The target is a CMP/dCMP-type deaminase domain-containing protein.

Target sequence: MDSPESQDHKTSMQHALELAKKSPPKPTNFRVGAILVRLEDGHISAEGYTLELPGNTHAEECCLLKLAEEHSTTEEGLEAVMKSPHALYTTVEPCFKRLSGKLPCVERVLRQRSWIKKVYVGVLEPETFVGKNPGRQLLEEGGVEVHYVPGFEEEILAVAAAGHTS

Starting binder sequence: MKKLTNKEIIDKLFEKYGINLEALKIVFREYLKDRGINLEEMTFKEAEKVHLLFALAIGFDEESYEVMKEKDKKLQ

This is the structural model for those sequences.
């Protein structure tokens, strides 16, 4: 029998997946969904999905930008106002690199590590890959726990890649 | 049994998924090397998943595509 905490993680990941389905399918983007959940009571403080906001935005980025706007501050200012620990649920691992040179989502999350304490992902690079997973390593070295929520991988990947052609 | 080389597998992946840029294949080869991945030791379906994980890890998006397109022109 699954614990209530385990069922809560699956409910939150399903929510993020439904947000990913709102992202417009495009051959140059992947459809990702994310939510920020307050650990104390399970309140959803922000929701986001790829391309929700203008400027070629990623799901985690949309969560942070919308939350900052809600608090009348900037993304950089969120650490001063966000006092309660949160978890980020995202359908895939935050990117560790953006070839455009823009700030990758791993770094965006690390800049919020005073209040984003945990990241839950529905797709994770296997531990059996030889060598480094630089994104996950950076998060964990920064004190941000990374956790896997099983059961969603196939659907997440299908949704993410829906805009690509053969 | 005919066995595809890493290069052939990479070419097939990038053709199938419509992001057929030589400059991006270079980045993908670096990703494979960093993780010790040999595409010749897996099924093509497994290689498709590796390619997708790569694209997600680098946050591939329209701006990334445009940057890589410009780099690809210099290779031609």
């Amino acid at each position: 029998m699954d614990s209530p905490e385990s069922q809560d993680h699956k409910t939150s990941m399903q929510h993020a997946l439904e947000l990913a389905k709102k992202s417009p399918p495009k051959p140059t983007n992947f459809r990702v969904g994310a939510i920020l959940v307050r650990l104390e009571d399970g309140h959803i403080s922000a929701e986001g999905y790829t391309l929700e906001l203008p400027g070629n935005t990623h799901a985690e980025e949309c969560c942070l930008l919308k939350l900052a706007e809600e608090h009348s501050t900037t993304e950089e200012g969120l650490e001063a106002v966000m006092k309660s620990p949160h978890a980020l649920y995202t359908t895939v691992e935050p990117c560790f690199k953006r070839l455009s040179g823009k700030l990758p989502c791993v770094e965006r999350v690390l800049r919020q590590r005073s209040w984003i304490k945990k990241v839950y992902v529905g797709v994770l690079e296997p531990e059996t890959f030889v060598g480094k997973n630089p994104g996950r390593q950076l998060l964990e070295e920064g004190g941000v726990e990374v956790h896997y929520v099983p059961g969603f991988e196939e659907e997440i990947l299908a949704v993410a890649a829906a805009g690509h052609t053969s | 049994m005919k066995k595809l080389t890493n290069k052939e597998i990479i070419d097939k992946l990038f053709e199938k998924y419509g992001i057929n840029l030589e400059a991006l294949k270079i980045v993908f080869r670096e990703y494979l090397k960093d993780r010790g991945i040999n595409l010749e030791e897996m099924t093509f379906k497994e290689a498709e998943k590796v390619h997708l994980l790569f694209a997600l890890a680098i946050g591939f998006d329209e701006e990334s595509y445009e940057v890589m397109k410009e780099k690809d022109k210099k290779l031609q």

All structures and effects on binding described here are computational predictions, not measurements.

If the binder is given L to I at position 56, in its third helix, it is predicted to bind the target no differently. L56 packs against target F30 and V92, whereas I56 keeps only V92. The site appears to tolerate either hydrophobic shape, and the starting design remains the baseline.

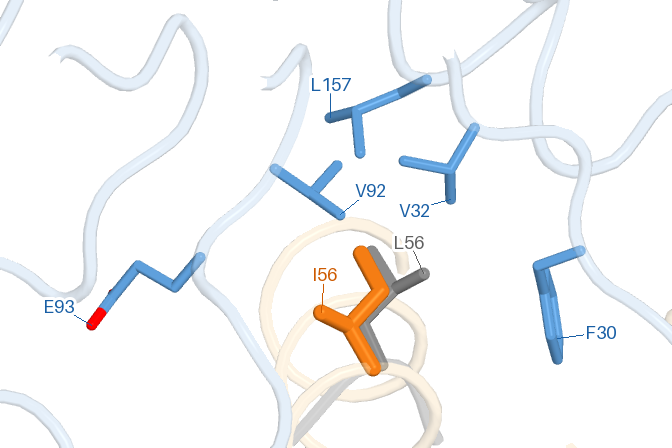
L to I at position 56 near target F30 and V92, with the old side chain gray, the new one orange and target residues blue. Dashes in these pictures mark polar contacts in a single prediction; the text follows the consensus of the predictions, so the two can differ.

After K to D at position 49, F to D at 60 and E to D at 63, predicted binding is worse than the baseline's. In helix 3, K49 pairs with target E153 and packs on L157; D49, which shares the charge of E153, holds neither. In the following loop, D60 only grazes target T28 and F30, where the phenyl ring packed. D63 keeps its salt bridge to target K102, so the other two mutations are the likelier causes.

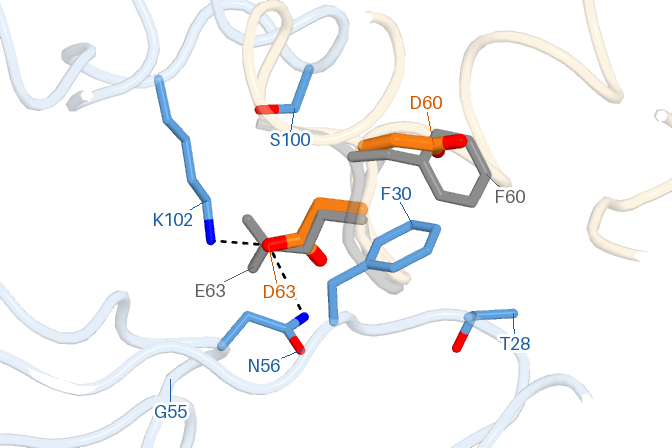
E to D at position 63 and F to D at 60, with target T28, F30, N56 and K102.

For L to V at position 53, in helix 3, the computed outcome is no change in engagement of the target. L53 lies just at the edge of contact with target V123, E125, P126 and F129. V53 packs on E125, but binder R35 stops doing so, which may offset the gain. The baseline stands.

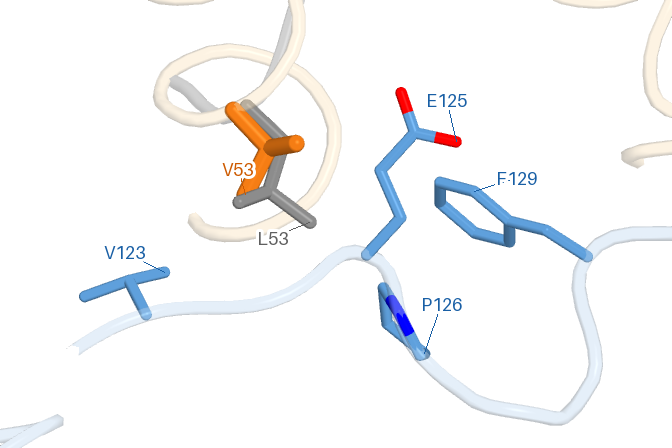
L to V at position 53, with target V123, E125, P126 and F129.

With L to Q at position 24, Y to F at 31 and D to I at 61, the binder is predicted to bind far worse. No reliable pose emerges, so only the old contacts can be read. In helix 2, L24 hardly reaches the target, while Y31 hydrogen-bonds to target E125. Loop residue D61 hydrogen-bonds to target N56 and H58 and pairs with R98. Removing the tyrosine hydroxyl and the carboxylate may be costly, though no mutation is isolated.

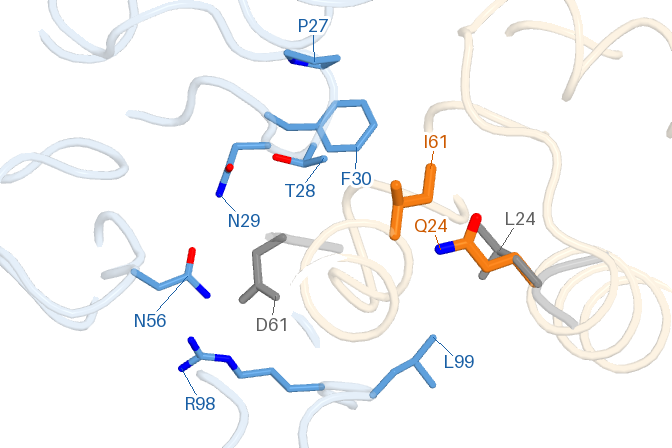
D to I at position 61 and L to Q at 24, laid onto the earlier pose, with target N56, R98 and L99.

Given A to N at position 57, D to A at 61 and E to L at 62, the binder is predicted to bind worse. At the end of helix 3, N57 adds a backbone hydrogen bond to target K97 but gives up packing on F96. L62 keeps its backbone bond to target T28 and adds packing there. A61 still touches target N56 but loses both hydrogen bonds and the R98 salt bridge, again suggesting that this polar patch suits a carboxylate.

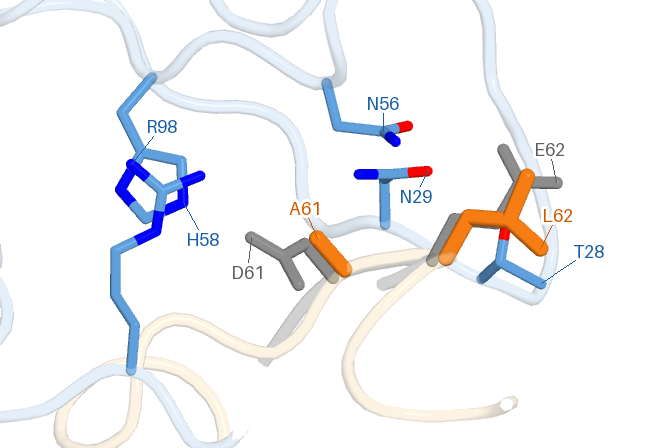
D to A at position 61 and E to L at 62, with target T28, N56, H58 and R98.

After I to V at position 37, L to I at 53 and E to D at 63, predicted binding is better, and this variant becomes the baseline. Loop residue V37 retains packing on target F129, and I53 now packs on both V123 and E125. In helix 4, the shorter D63 keeps the salt bridge to target K102 and gains a hydrogen bond to N56, as binder D61 loses its own to that residue. Closer fit at 53 and 63 may explain the gain, but the credit cannot be divided.

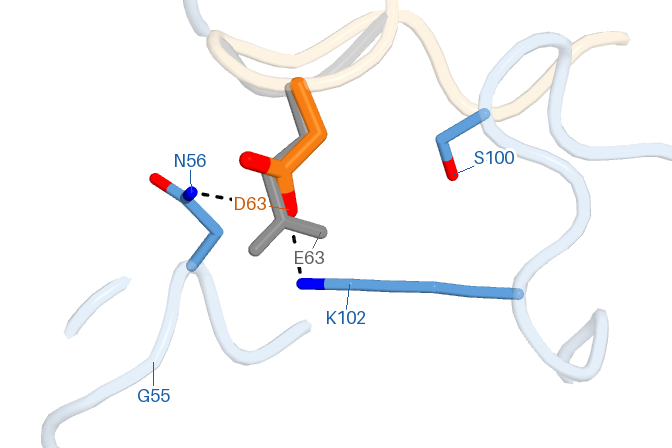
E to D at position 63, with target G55, N56, S100 and K102.

The modelled outcome of K to R at position 2 is no change in binding. Neither basic side chain makes a lasting contact with the target from this N-terminal position, and K2 is kept.

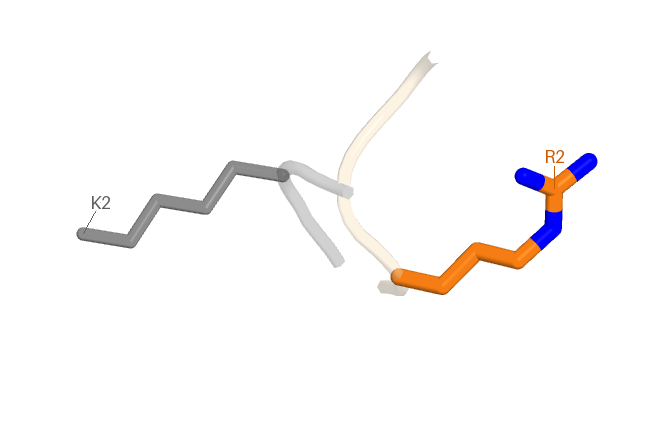
K to R at position 2, with the old binder laid onto the new pose and no target residue close enough to draw.

With I to A at position 19, D to I at 34 and E to L at 62, the binder is expected to bind about the same. Shortening loop residue 19 removes packing on target F30 and H164. Position 34, in helix 2, stays marginal, although neighboring R35 gains contacts with target G131 and N133, perhaps in compensation. L62 holds target T28 as E62 did, consistent with a bond that needs only the backbone. None of these mutations is carried forward.

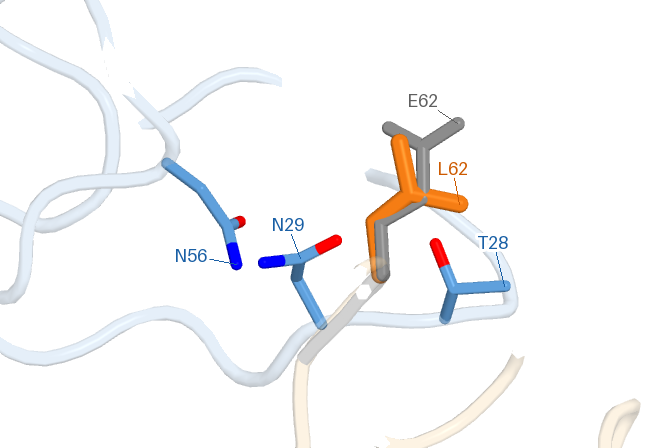
E to L at position 62, with target T28, N29 and N56.

If the binder receives K to R at position 16, in helix 1, it is predicted to bind no differently. Both side chains merely brush the target's C-terminal end around H164 and T165, and the baseline is unchanged.

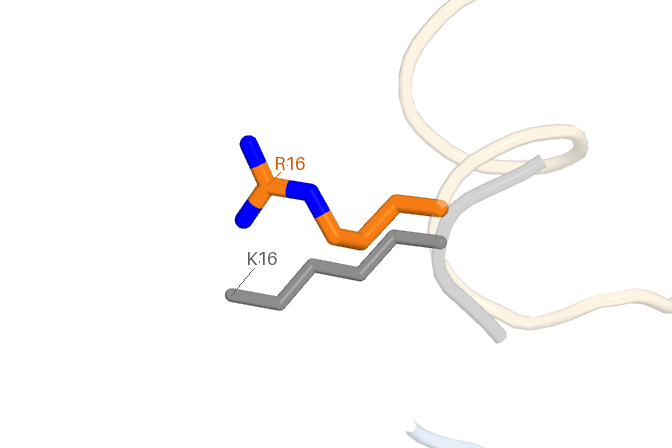
K to R at position 16, with no target residue close enough to draw.

After R to N at position 35, K to H at 49 and F to K at 60, predicted binding is far worse than the baseline's. R35, in helix 2, pairs with target E125, packs on F129 and bonds to the V130 backbone; N35 only packs on V130. H49 keeps target L157 but loses E153. K60 still packs on target T28 and F30 and adds a hydrogen bond to the P27 backbone. The loss of two salt bridges is a plausible cause, as neither N35 nor H49 offers a long, reliably positive side chain.

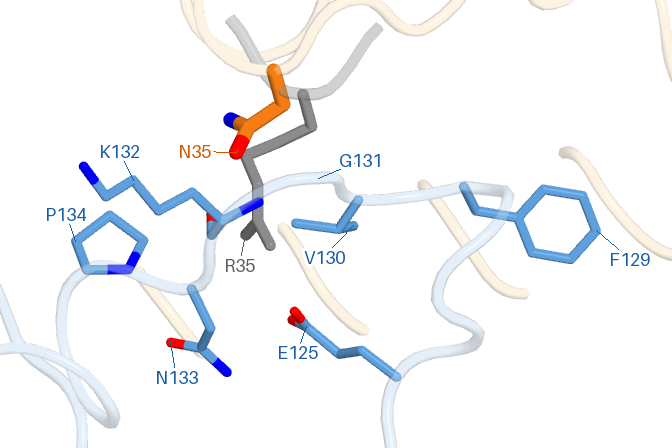
R to N at position 35, with target E125, F129 and V130.

For I to T at position 19, A to T at 57 and S to F at 64, the computed outcome is weaker engagement. T19 gives up packing on target F30 and H164, while T57 keeps its backbone bond to F96 but no longer packs there. In helix 4, F64 packs on target L99, which S64 scarcely reached, but binder I58 and M68 lose that residue. Since A19 was tolerated in another combination, crowding at 57 or 64 is a reasonable suspect.

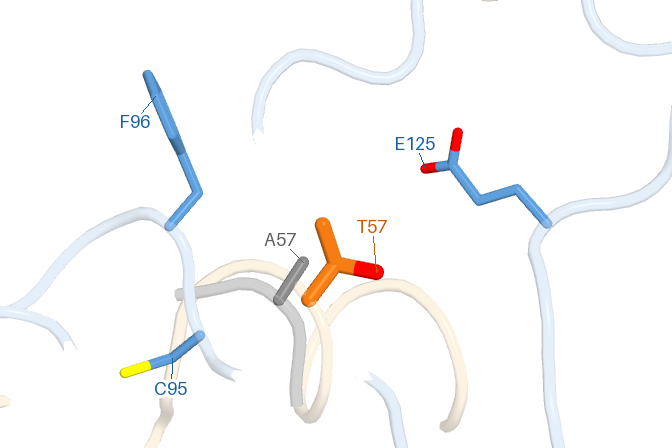
A to T at position 57, with target C95, F96 and E125.

With A to I at position 55, in helix 3, predicted binding stays about the same. Both residues pack on target F30, and the extra bulk finds no new partner. A55 is retained.

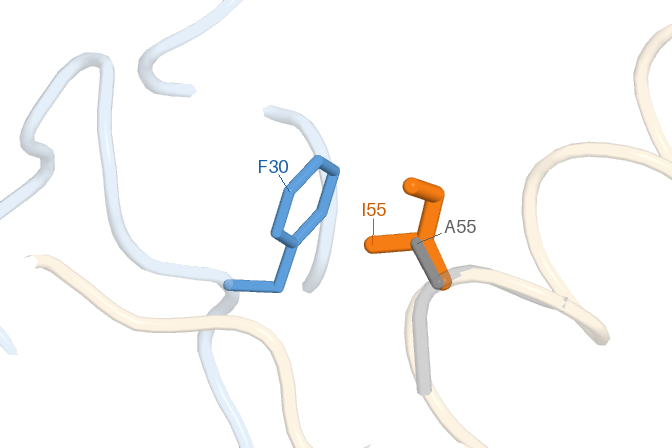
A to I at position 55, with target F30.

Given I to Y at position 19, Y to P at 31 and L to I at 56, the binder is expected to bind far worse. Y19 keeps target H164 but loses F30, and P31 forfeits the tyrosine's packing on F129. I56 preserves contact with target F30 and V92 and was neutral alone in the starting design. Proline, which lacks a backbone NH, may also distort helix 2, making it the leading suspect.

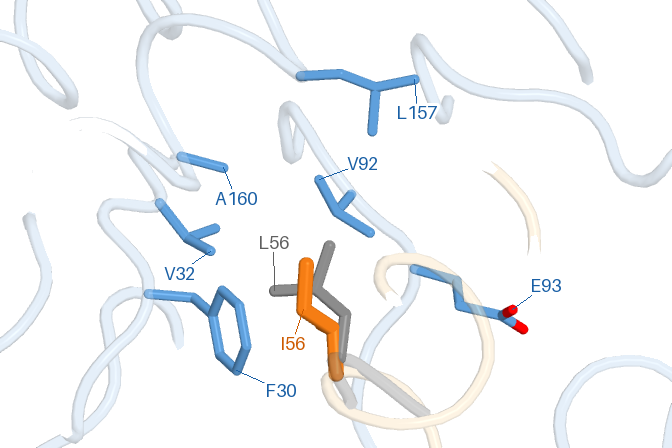
L to I at position 56, with target F30, V92 and L157.

After H to F at position 51, in helix 3, predicted binding is better, and this variant becomes the baseline. Neither residue contacts the target consistently, and binder K49 even loses its packing on target L157, so the contacts do not explain the gain. Better packing within the binder is one possibility.

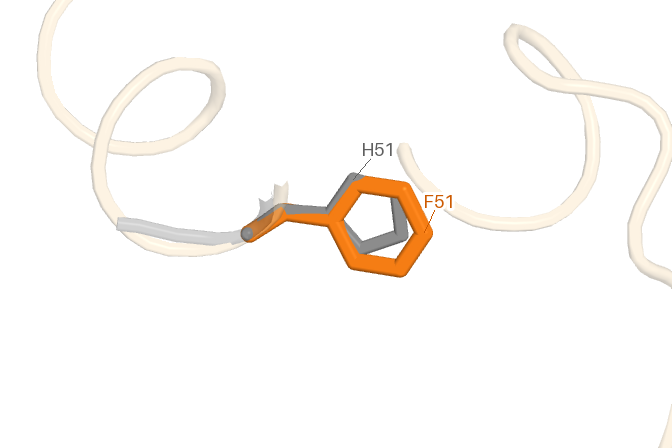
H to F at position 51, with no target residue close enough to draw.

The modelled outcome of L to I at position 52, also in helix 3, is no change in binding. Both isomers pack against target F30, L157 and A161, suggesting that this hydrophobic patch accepts either branching pattern. L52 stays.

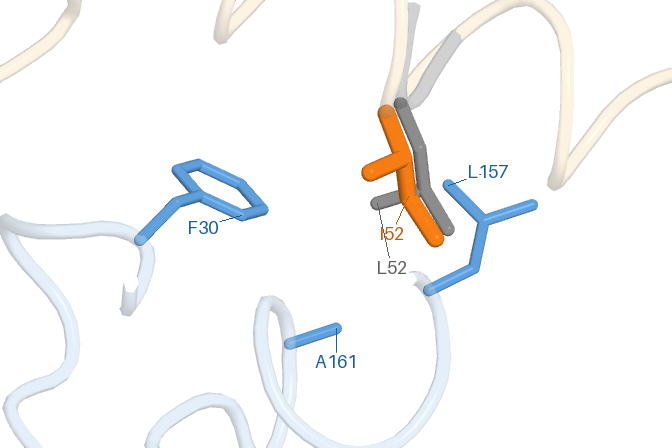
L to I at position 52, with target F30, L157 and A161.

With K to L at position 12, I to Y at 19 and D to E at 63, the binder is predicted to bind worse. Position 12, in helix 1, remains away from the target. Y19 keeps its packing and adds hydrogen bonds to target H164 and the P27 backbone. E63 retains the salt bridge to target K102 but loses the hydrogen bond to N56, and binder F60 and V67 lose target T28 and S100, respectively. These losses may outweigh the new bonds, though the mutations are not separated.

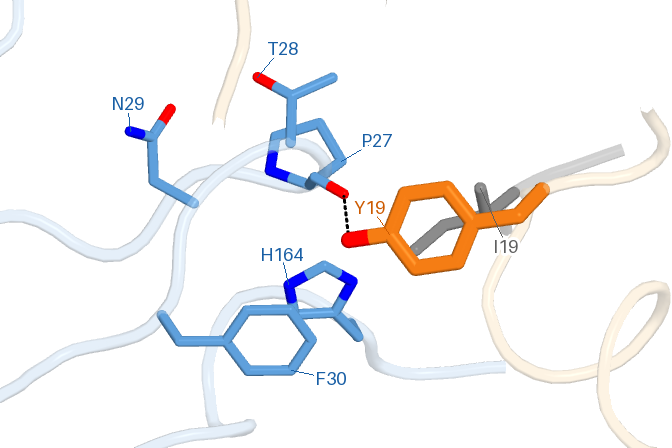
I to Y at position 19, with target P27, F30 and H164.

The best design overall carries I to V at position 37, H to F at 51, L to I at 53 and E to D at 63. It has a confidently modelled interface and is predicted to bind far better than the starting design.

Final binder sequence: MKKLTNKEIIDKLFEKYGINLEALKIVFREYLKDRGVNLEEMTFKEAEKVFLIFALAIGFDEDSYEVMKEKDKKLQ

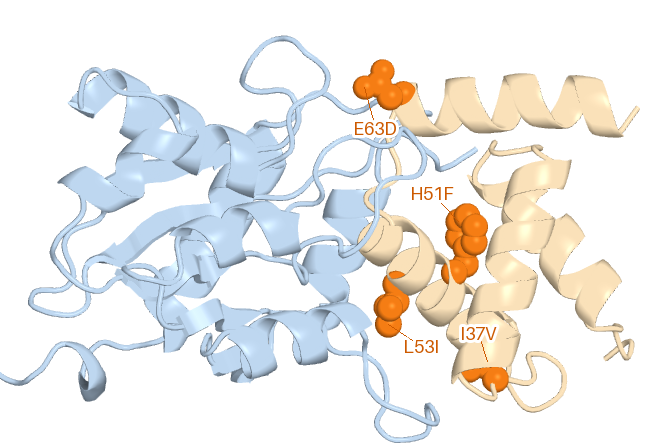
The final complex, with the target pale blue, the binder pale orange and side chains that differ from the start as orange spheres.

For this target, the predictions favor hydrophobic packing flanked by matched charges. Binder L52, A55, L56 and F60 gather around target F30, with isoleucine tolerated at 52, 55 and 56. Y31 and V37 cover target F129, and I53 reaches V123 and E125. Small A57 sits against target F96, while I58 and M68 pack on L99. F51 is favored despite making no steady contact.

The preferred charges are positive at binder 35 and 49, facing target E125 and E153, and negative at 61 and 63, facing target R98 and K102, with aspartate at both. The predictions argue against removing these pairs, placing charge at 60, enlarging 57 or putting proline in helix 2, although each of these cautions rests on variants with several mutations.